The target was a thiamine pyrophosphate enzyme N-terminal TPP-binding domain-containing protein.

Target sequence: MIHKEALMAELHLTPQPIIEELKKNGVTHVVWLPDSETNFLYERMLAESSIELVPVCREAETMAIAAGLWVGGKKPVVLIQNTGMFESGDSIRGLGLDIGFPMVMMVGYRGWTRHGVTLDSAARFTEPILHAWGIDYYLVETDDDVDRISNAFDEAEKKQTPVACLMGAEYG

Starting minibinder sequence: MSEERRQELIRRARDIVDRLMKLPEDRLDHIYDMQLSGLRAAEGIILTPEEVEVIENAMEEKLRRYKESQ

Backbone model:
């Protein structure tokens, strides 16, 4: 009999605990560009009536729209892949870091595995770029890690600065 | 819109300008324009035109007074 023990980590990050943690923190909107690293959340986000899913046309617009929502009294998060984070650097720097928006960025960690960073340059540069921006981050790989999303919200609020959650599920 | 909501938006708009005024002048205009662009992109999708107008007017008024005090 074969046990599926080796697959538990990859199957342990599921949408519902993430959504419950966002609700616990009062999130009202998720601003996102649909892609393969974030699509696993889509069906459950669409069904969740307390959180509005706000699609954008370009990844660079996620920070700007989120900043507008935040000024408007909403509590947004951005949901992007790590390569979209690279593309959004000017808005992350100006709207996030310079203004000091206490936002959580949920970042799909393309090229990360349970064995670490692969040869994919997206994965190789994710943490070094966050370090260069001085953005603290939390790795979220399994449902047991989902509480770290609340830690990110607490830290963002205390420091008045963005904080990232790296969603470490292996998707491709 | 309720008066409570209006006052909340005005407070938030003024807070943004206060944060902007801590920046070097050469960064301020660029970042202000990005904030306005994001606000207008949210208009009609998540924020009403009235809400956007209240925020924009409060930001403009606060920034104008700040510039006149220099």
């Amino acid at each position: 009999m074969i046990h599926k023990e080796a697959l538990m980590a990859e199957l342990h990050l599921t949408p519902q605990p993430i959504i419950e943690e966002l609700k616990k923190n009062g999130v009202t909107h998720v601003v996102w560009l649909p892609d393969s690293e974030t699509n696993f959340l889509y069906e459950r986000m669409l069904a969740e009536s307390s959180i509005e899913l706000v699609p954008v046309c370009r990844e660079a617009e996620t920070m700007a729209i989120a900043a507008g929502l935040w000024v408007g009294g909403k509590k947004p998060v951005v949901l992007i892949q790590n390569t979209g984070m690279f593309e959004s650097g000017d808005s992350i720097r100006g709207l996030g870091l310079d203004i000091g928006f206490p936002m959580v960025m949920m970042v799909g960690y393309r090229g990360w595995t349970r064995h670490g960073v692969t040869l994919d340059s997206a994965a190789r540069f994710t943490e070094p770029i966050l370090h260069a921006w001085g953005i603290d981050y939390y790795l979220v790989e399994t449902d047991d890690d989902v509480d770290r999303i609340s830690n990110a919200f607490d830290e963002a609020e205390k420091k008045q600065t963005p904080v990232a959650c790296l969603m470490g599920a292996e998707y491709g | 819109m309720s008066e409570e909501r209006r006052q909340e938006l005005i407070r938030r708009a003024r807070d943004i300008v206060d944060r902007l005024m801590k920046l070097p002048e050469d960064r301020l205009d660029h970042i202000y324009d990005m904030q306005l662009s994001g606000l207008r992109a949210a208009e009609g999708i998540i924020l009403t035109p009235e809400e956007v107008e209240v925020i924009e007017n409060a930001m403009e008024e606060k920034l104008r007074r700040y510039k006149e005090s220099q």

All structures and binding changes described here were computed predictions, not measurements.

When the binder mutation L39→H was modeled, the complex was about as stable as before, and the starting design remained the baseline. The leucine, in the binder's second helix, had only grazed the target's G68, and histidine found no steady partner. There was apparently little contact to lose, although the binder adopted a different pose.

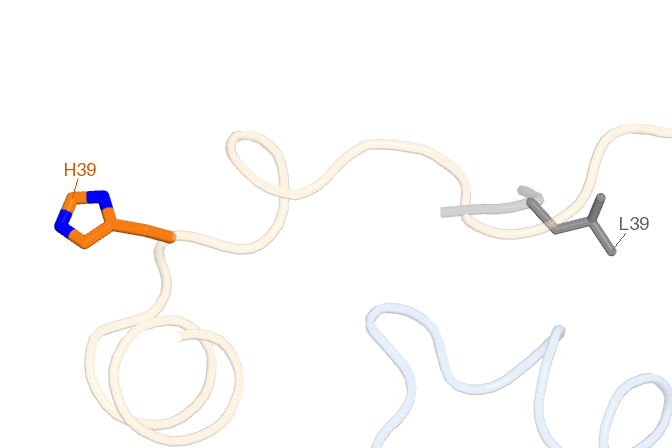
L39→H, with the old binder laid onto the new pose, the old side chain gray and the new one orange; target residues, blue in other close-ups, are too distant to be drawn. Dashes in these pictures mark polar contacts in a single prediction; the text counts only contacts that most of the models share.

The R19→Y candidate was predicted to be detrimental. From the first helix, arginine had rested against the target's I99 and hydrogen-bonded to Q160 and the backbone of I99 and G100. With tyrosine, the binder could not be placed reliably. A rigid ring with one hydroxyl probably could not replace a flexible side chain bearing several hydrogen-bond donors.

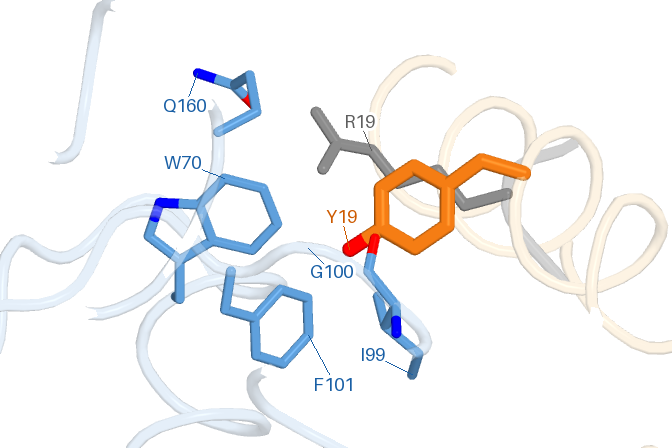
R19→Y, with the variant laid onto the earlier pose beside target residues W70, I99, G100, F101 and Q160.

In the I31→T candidate, predicted recognition of the target roughly equaled that of the baseline. Isoleucine in the second helix had lain against the target's G94, D98 and I99. The smaller, more polar threonine kept only I99, at no evident cost.

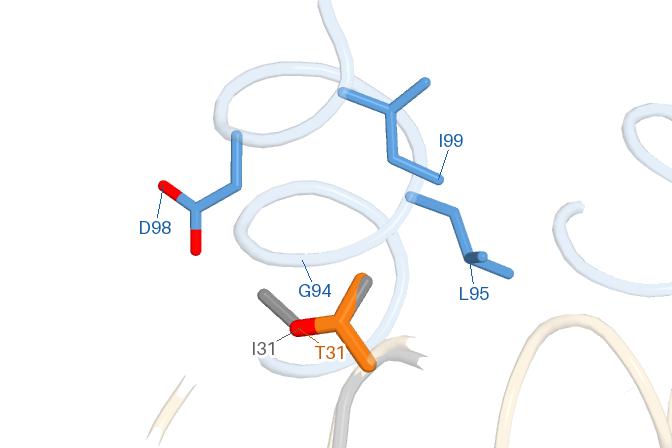
I31→T beside target residues G94, L95, D98 and I99.

When I31→V was modeled, the complex was stabilized, and this candidate became the baseline. Valine touched the target's G94 and I99 but gained no partner, so the contacts alone did not explain the improvement. Since valine and threonine have similar shapes, the site may have preferred a side chain both compact and nonpolar.

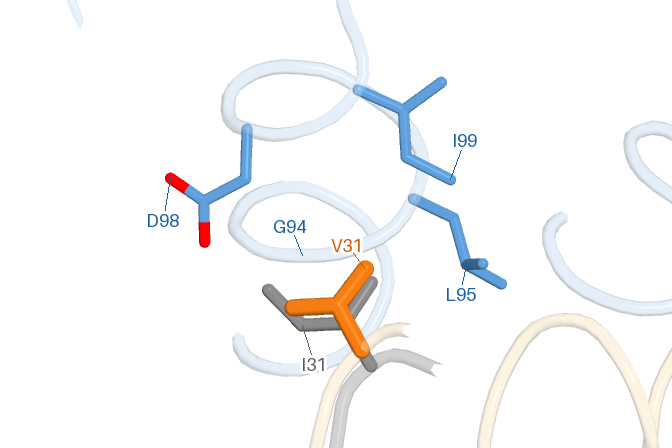
I31→V beside target residues G94, L95, D98 and I99.

The computed verdict on R27→L was that it made little difference. This second-helix arginine had formed a salt bridge with the target's D98 while lying near the positively charged R93. Leucine simply rested against D98, so the loss of an attraction may have been offset by relief from a repulsion.

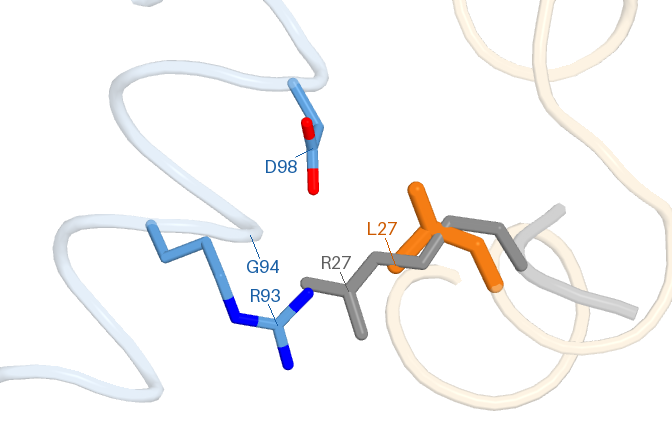
R27→L beside target residues R93, G94 and D98.

With R12→T, predicted recognition was poorer than in the baseline. Arginine had reached from the first helix to hydrogen-bond with the backbone of the target's W70, lying along V71 and G73. Threonine merely brushed V71 and was presumably too short to supply either the bond or the packing.

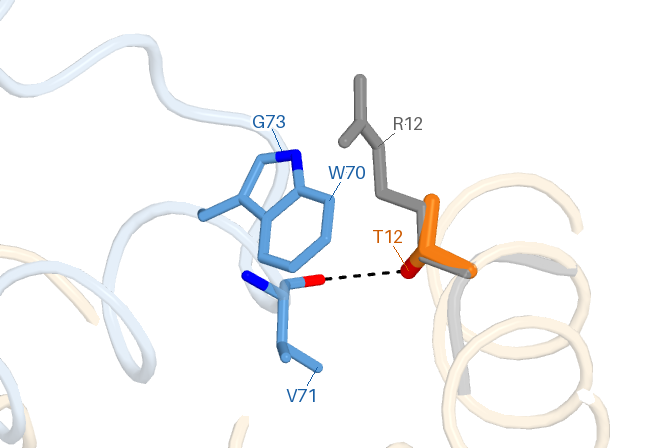
R12→T beside target residues W70, V71 and G73.

When G38→I was modeled, the complex was greatly destabilized. This glycine in the second helix had sat just within reach of the target's A64, I65 and G68, and the isoleucine candidate had no dependable binding arrangement. Glycine lets helices approach closely, and a branched side chain probably found no room there.

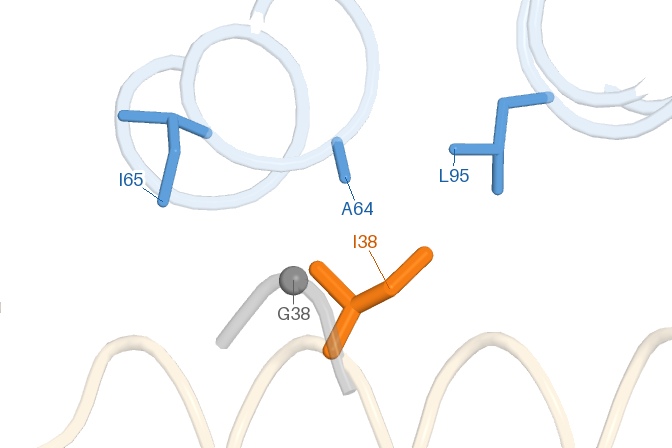
G38→I beside target residues A64, I65 and L95.

The R12→V candidate was predicted to be strongly detrimental. Its position on the target was uncertain, so no new contacts could be assigned. Valine's short hydrocarbon side chain could not reproduce arginine's hydrogen bond to the target's W70 backbone, a likely part of the loss, though why it fared worse than threonine was unclear.

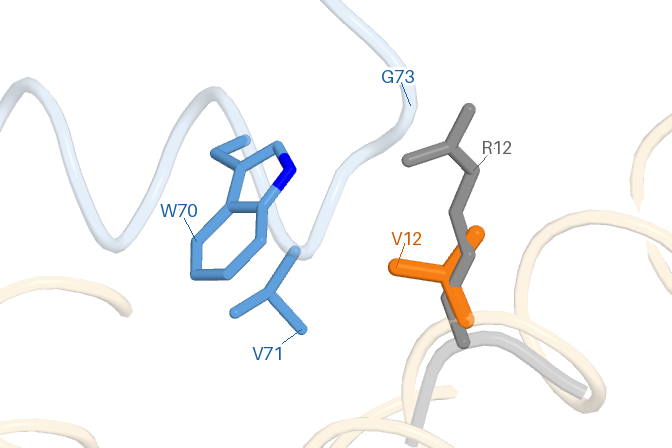
R12→V beside target residues W70, V71 and G73.

In the I46→F candidate, modeled recognition was about level with the baseline. Isoleucine, in a binder loop, had contacted the target's H29, V54, L69 and K74, whereas phenylalanine retained H29 and L69. The tolerance suggested that packing by this side chain contributed little overall.

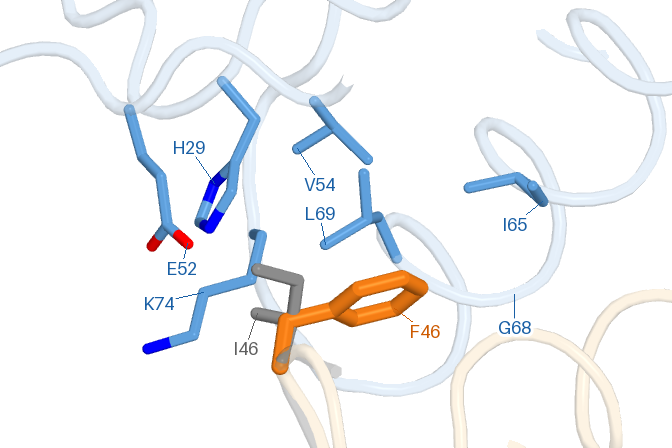
I46→F among target residues including H29, V54, L69 and K74.

Modeling R12→E destabilized the complex. Glutamate still lay against the target's V71, but the bond to W70 and the contact with G73 disappeared, and the binder's L20 lost its packing against the target's I99. A carboxylate cannot donate a hydrogen bond to a backbone carbonyl. Together with threonine and valine, it pointed to a need for both reach and a donor.

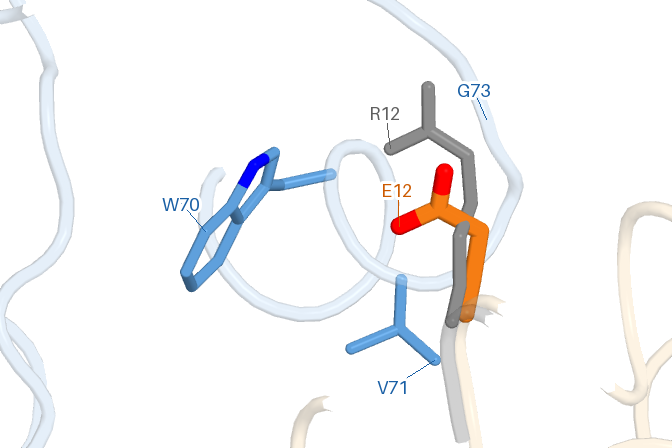
R12→E beside target residues W70, V71 and G73.

The prediction for L39→R was strongly unfavorable. In this baseline, leucine packed against the target's G68; with arginine, no trustworthy pose emerged. Histidine had been tolerated in the starting design, so the difficulty probably lay in arginine's length or charge more than in the removal of leucine.

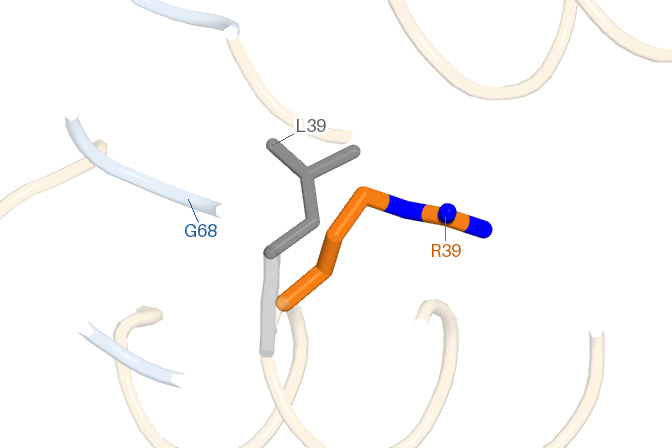
L39→R beside target residue G68.

In the I16→V candidate, predicted recognition improved, and the mutation joined V31 in the baseline. Isoleucine in the first helix had pressed against the target's W70 and V71, while valine touched those residues and I99 only lightly. Lighter contact did not itself explain the gain, though removing a methylene group may have let the helix settle more comfortably.

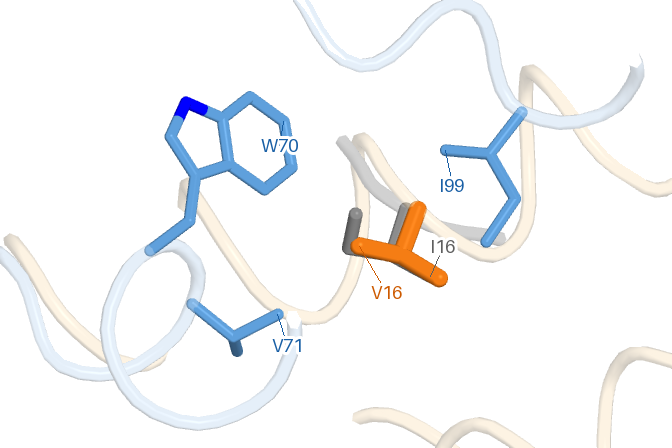
I16→V beside target residues W70, V71 and I99.

When I46→G was modeled, the complex was greatly stabilized, and this mutation was also carried forward. Isoleucine's packing against the target's H29, V54 and L69 gave way to glancing contacts with H29, L69 and K74. Elsewhere, the binder's Q35 gained contact with the target's I99, and the binder's A42 with G68 and L69. Loss of bulk or added loop flexibility, neither of which phenylalanine offered, may have seated the second helix more closely.

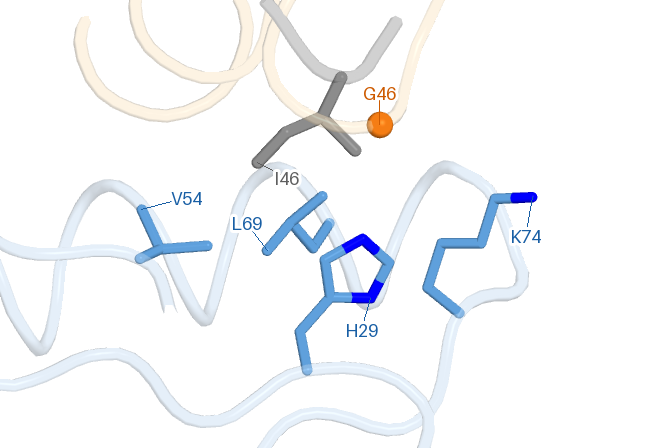
I46→G beside target residues H29, V54, L69 and K74.

The Q35→M candidate was predicted to be inconsequential and was not retained. Glutamine in the second helix had hydrogen-bonded to the backbone of the target's A67 and touched A67 and I99; methionine instead made nonpolar contacts with A67, V71 and L95. The binder's M34 exchanged target G94 for S91, while its V16 and A42 lost target W70 and G68, respectively. The new packing seemingly balanced these losses.

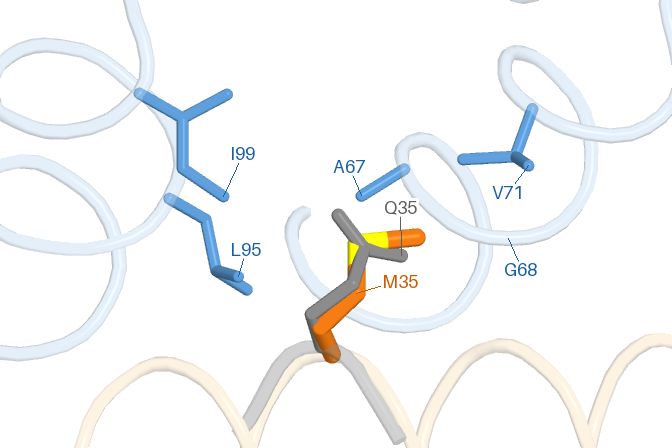
Q35→M beside target residues A67, G68, V71, L95 and I99.

With L20→I, expected recognition was essentially that of the baseline, which stayed unchanged. Both isomers reached the target's I99 from the first helix. The binder's V16 shifted from target W70 to I99, and its M34 picked up target S91. Either branching pattern appeared to provide adequate hydrophobic cover.

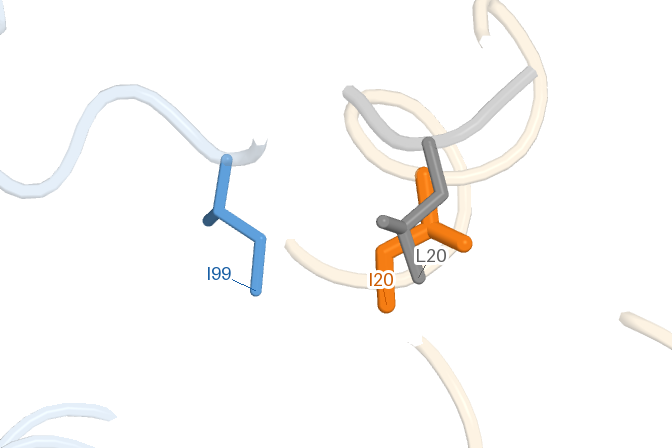
L20→I beside target residue I99.

When R27→Y was modeled, the stability of the complex was largely unaffected, and arginine stayed. Tyrosine packed against and hydrogen-bonded to the target's R93 and D98, replacing both the salt bridge and the like-charge pairing. The binder's M34 moved from target G94 to S91, while its V16 and Q35 lost target W70 and I99, respectively. As with leucine, different local chemistry brought no net advantage.

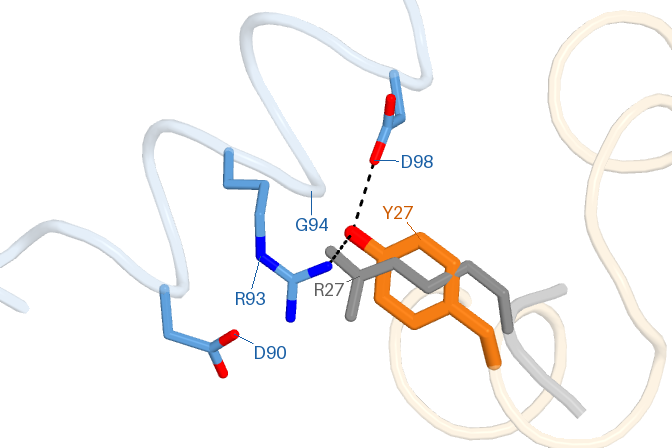
R27→Y beside target residues D90, R93, G94 and D98.

The best design overall combined I31→V, I16→V and I46→G. It was predicted to bind far better than the starting design, with a confidently modeled interface.

Final sequence: MSEERRQELIRRARDVVDRLMKLPEDRLDHVYDMQLSGLRAAEGIGLTPEEVEVIENAMEEKLRRYKESQ

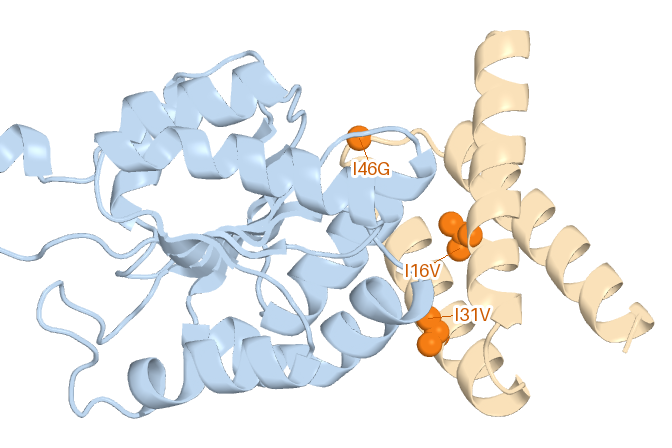
The whole final complex, with the target pale blue, the binder pale orange and the mutated positions 16, 31 and 46 as orange spheres.

The predictions favored a binder that offered long hydrogen-bond donors to the target's backbone. In the final design, the binder's R12 bonded to the backbone of target W70 and V71, and its R19 to that of I99 and G100, as well as to Q160. Every replacement tried for these arginines fared worse. Compact nonpolar side chains were favored nearby, with binder V16 against target W70 and V71, and binder V31 against G94, D98 and I99. Glycine was preferred at binder position 46, where the neighboring I45 and L47 supplied the loop's contacts, including a backbone hydrogen bond between I45 and the target's H29.

Binder positions 20, 27 and 35 accepted the alternatives tried without predicted benefit. The changes to avoid were short or acidic residues at 12, tyrosine at 19, bulk at 38 and arginine at 39. Overall, the predictions favored keeping the arginines of the first helix while leaving room for the target to approach closely.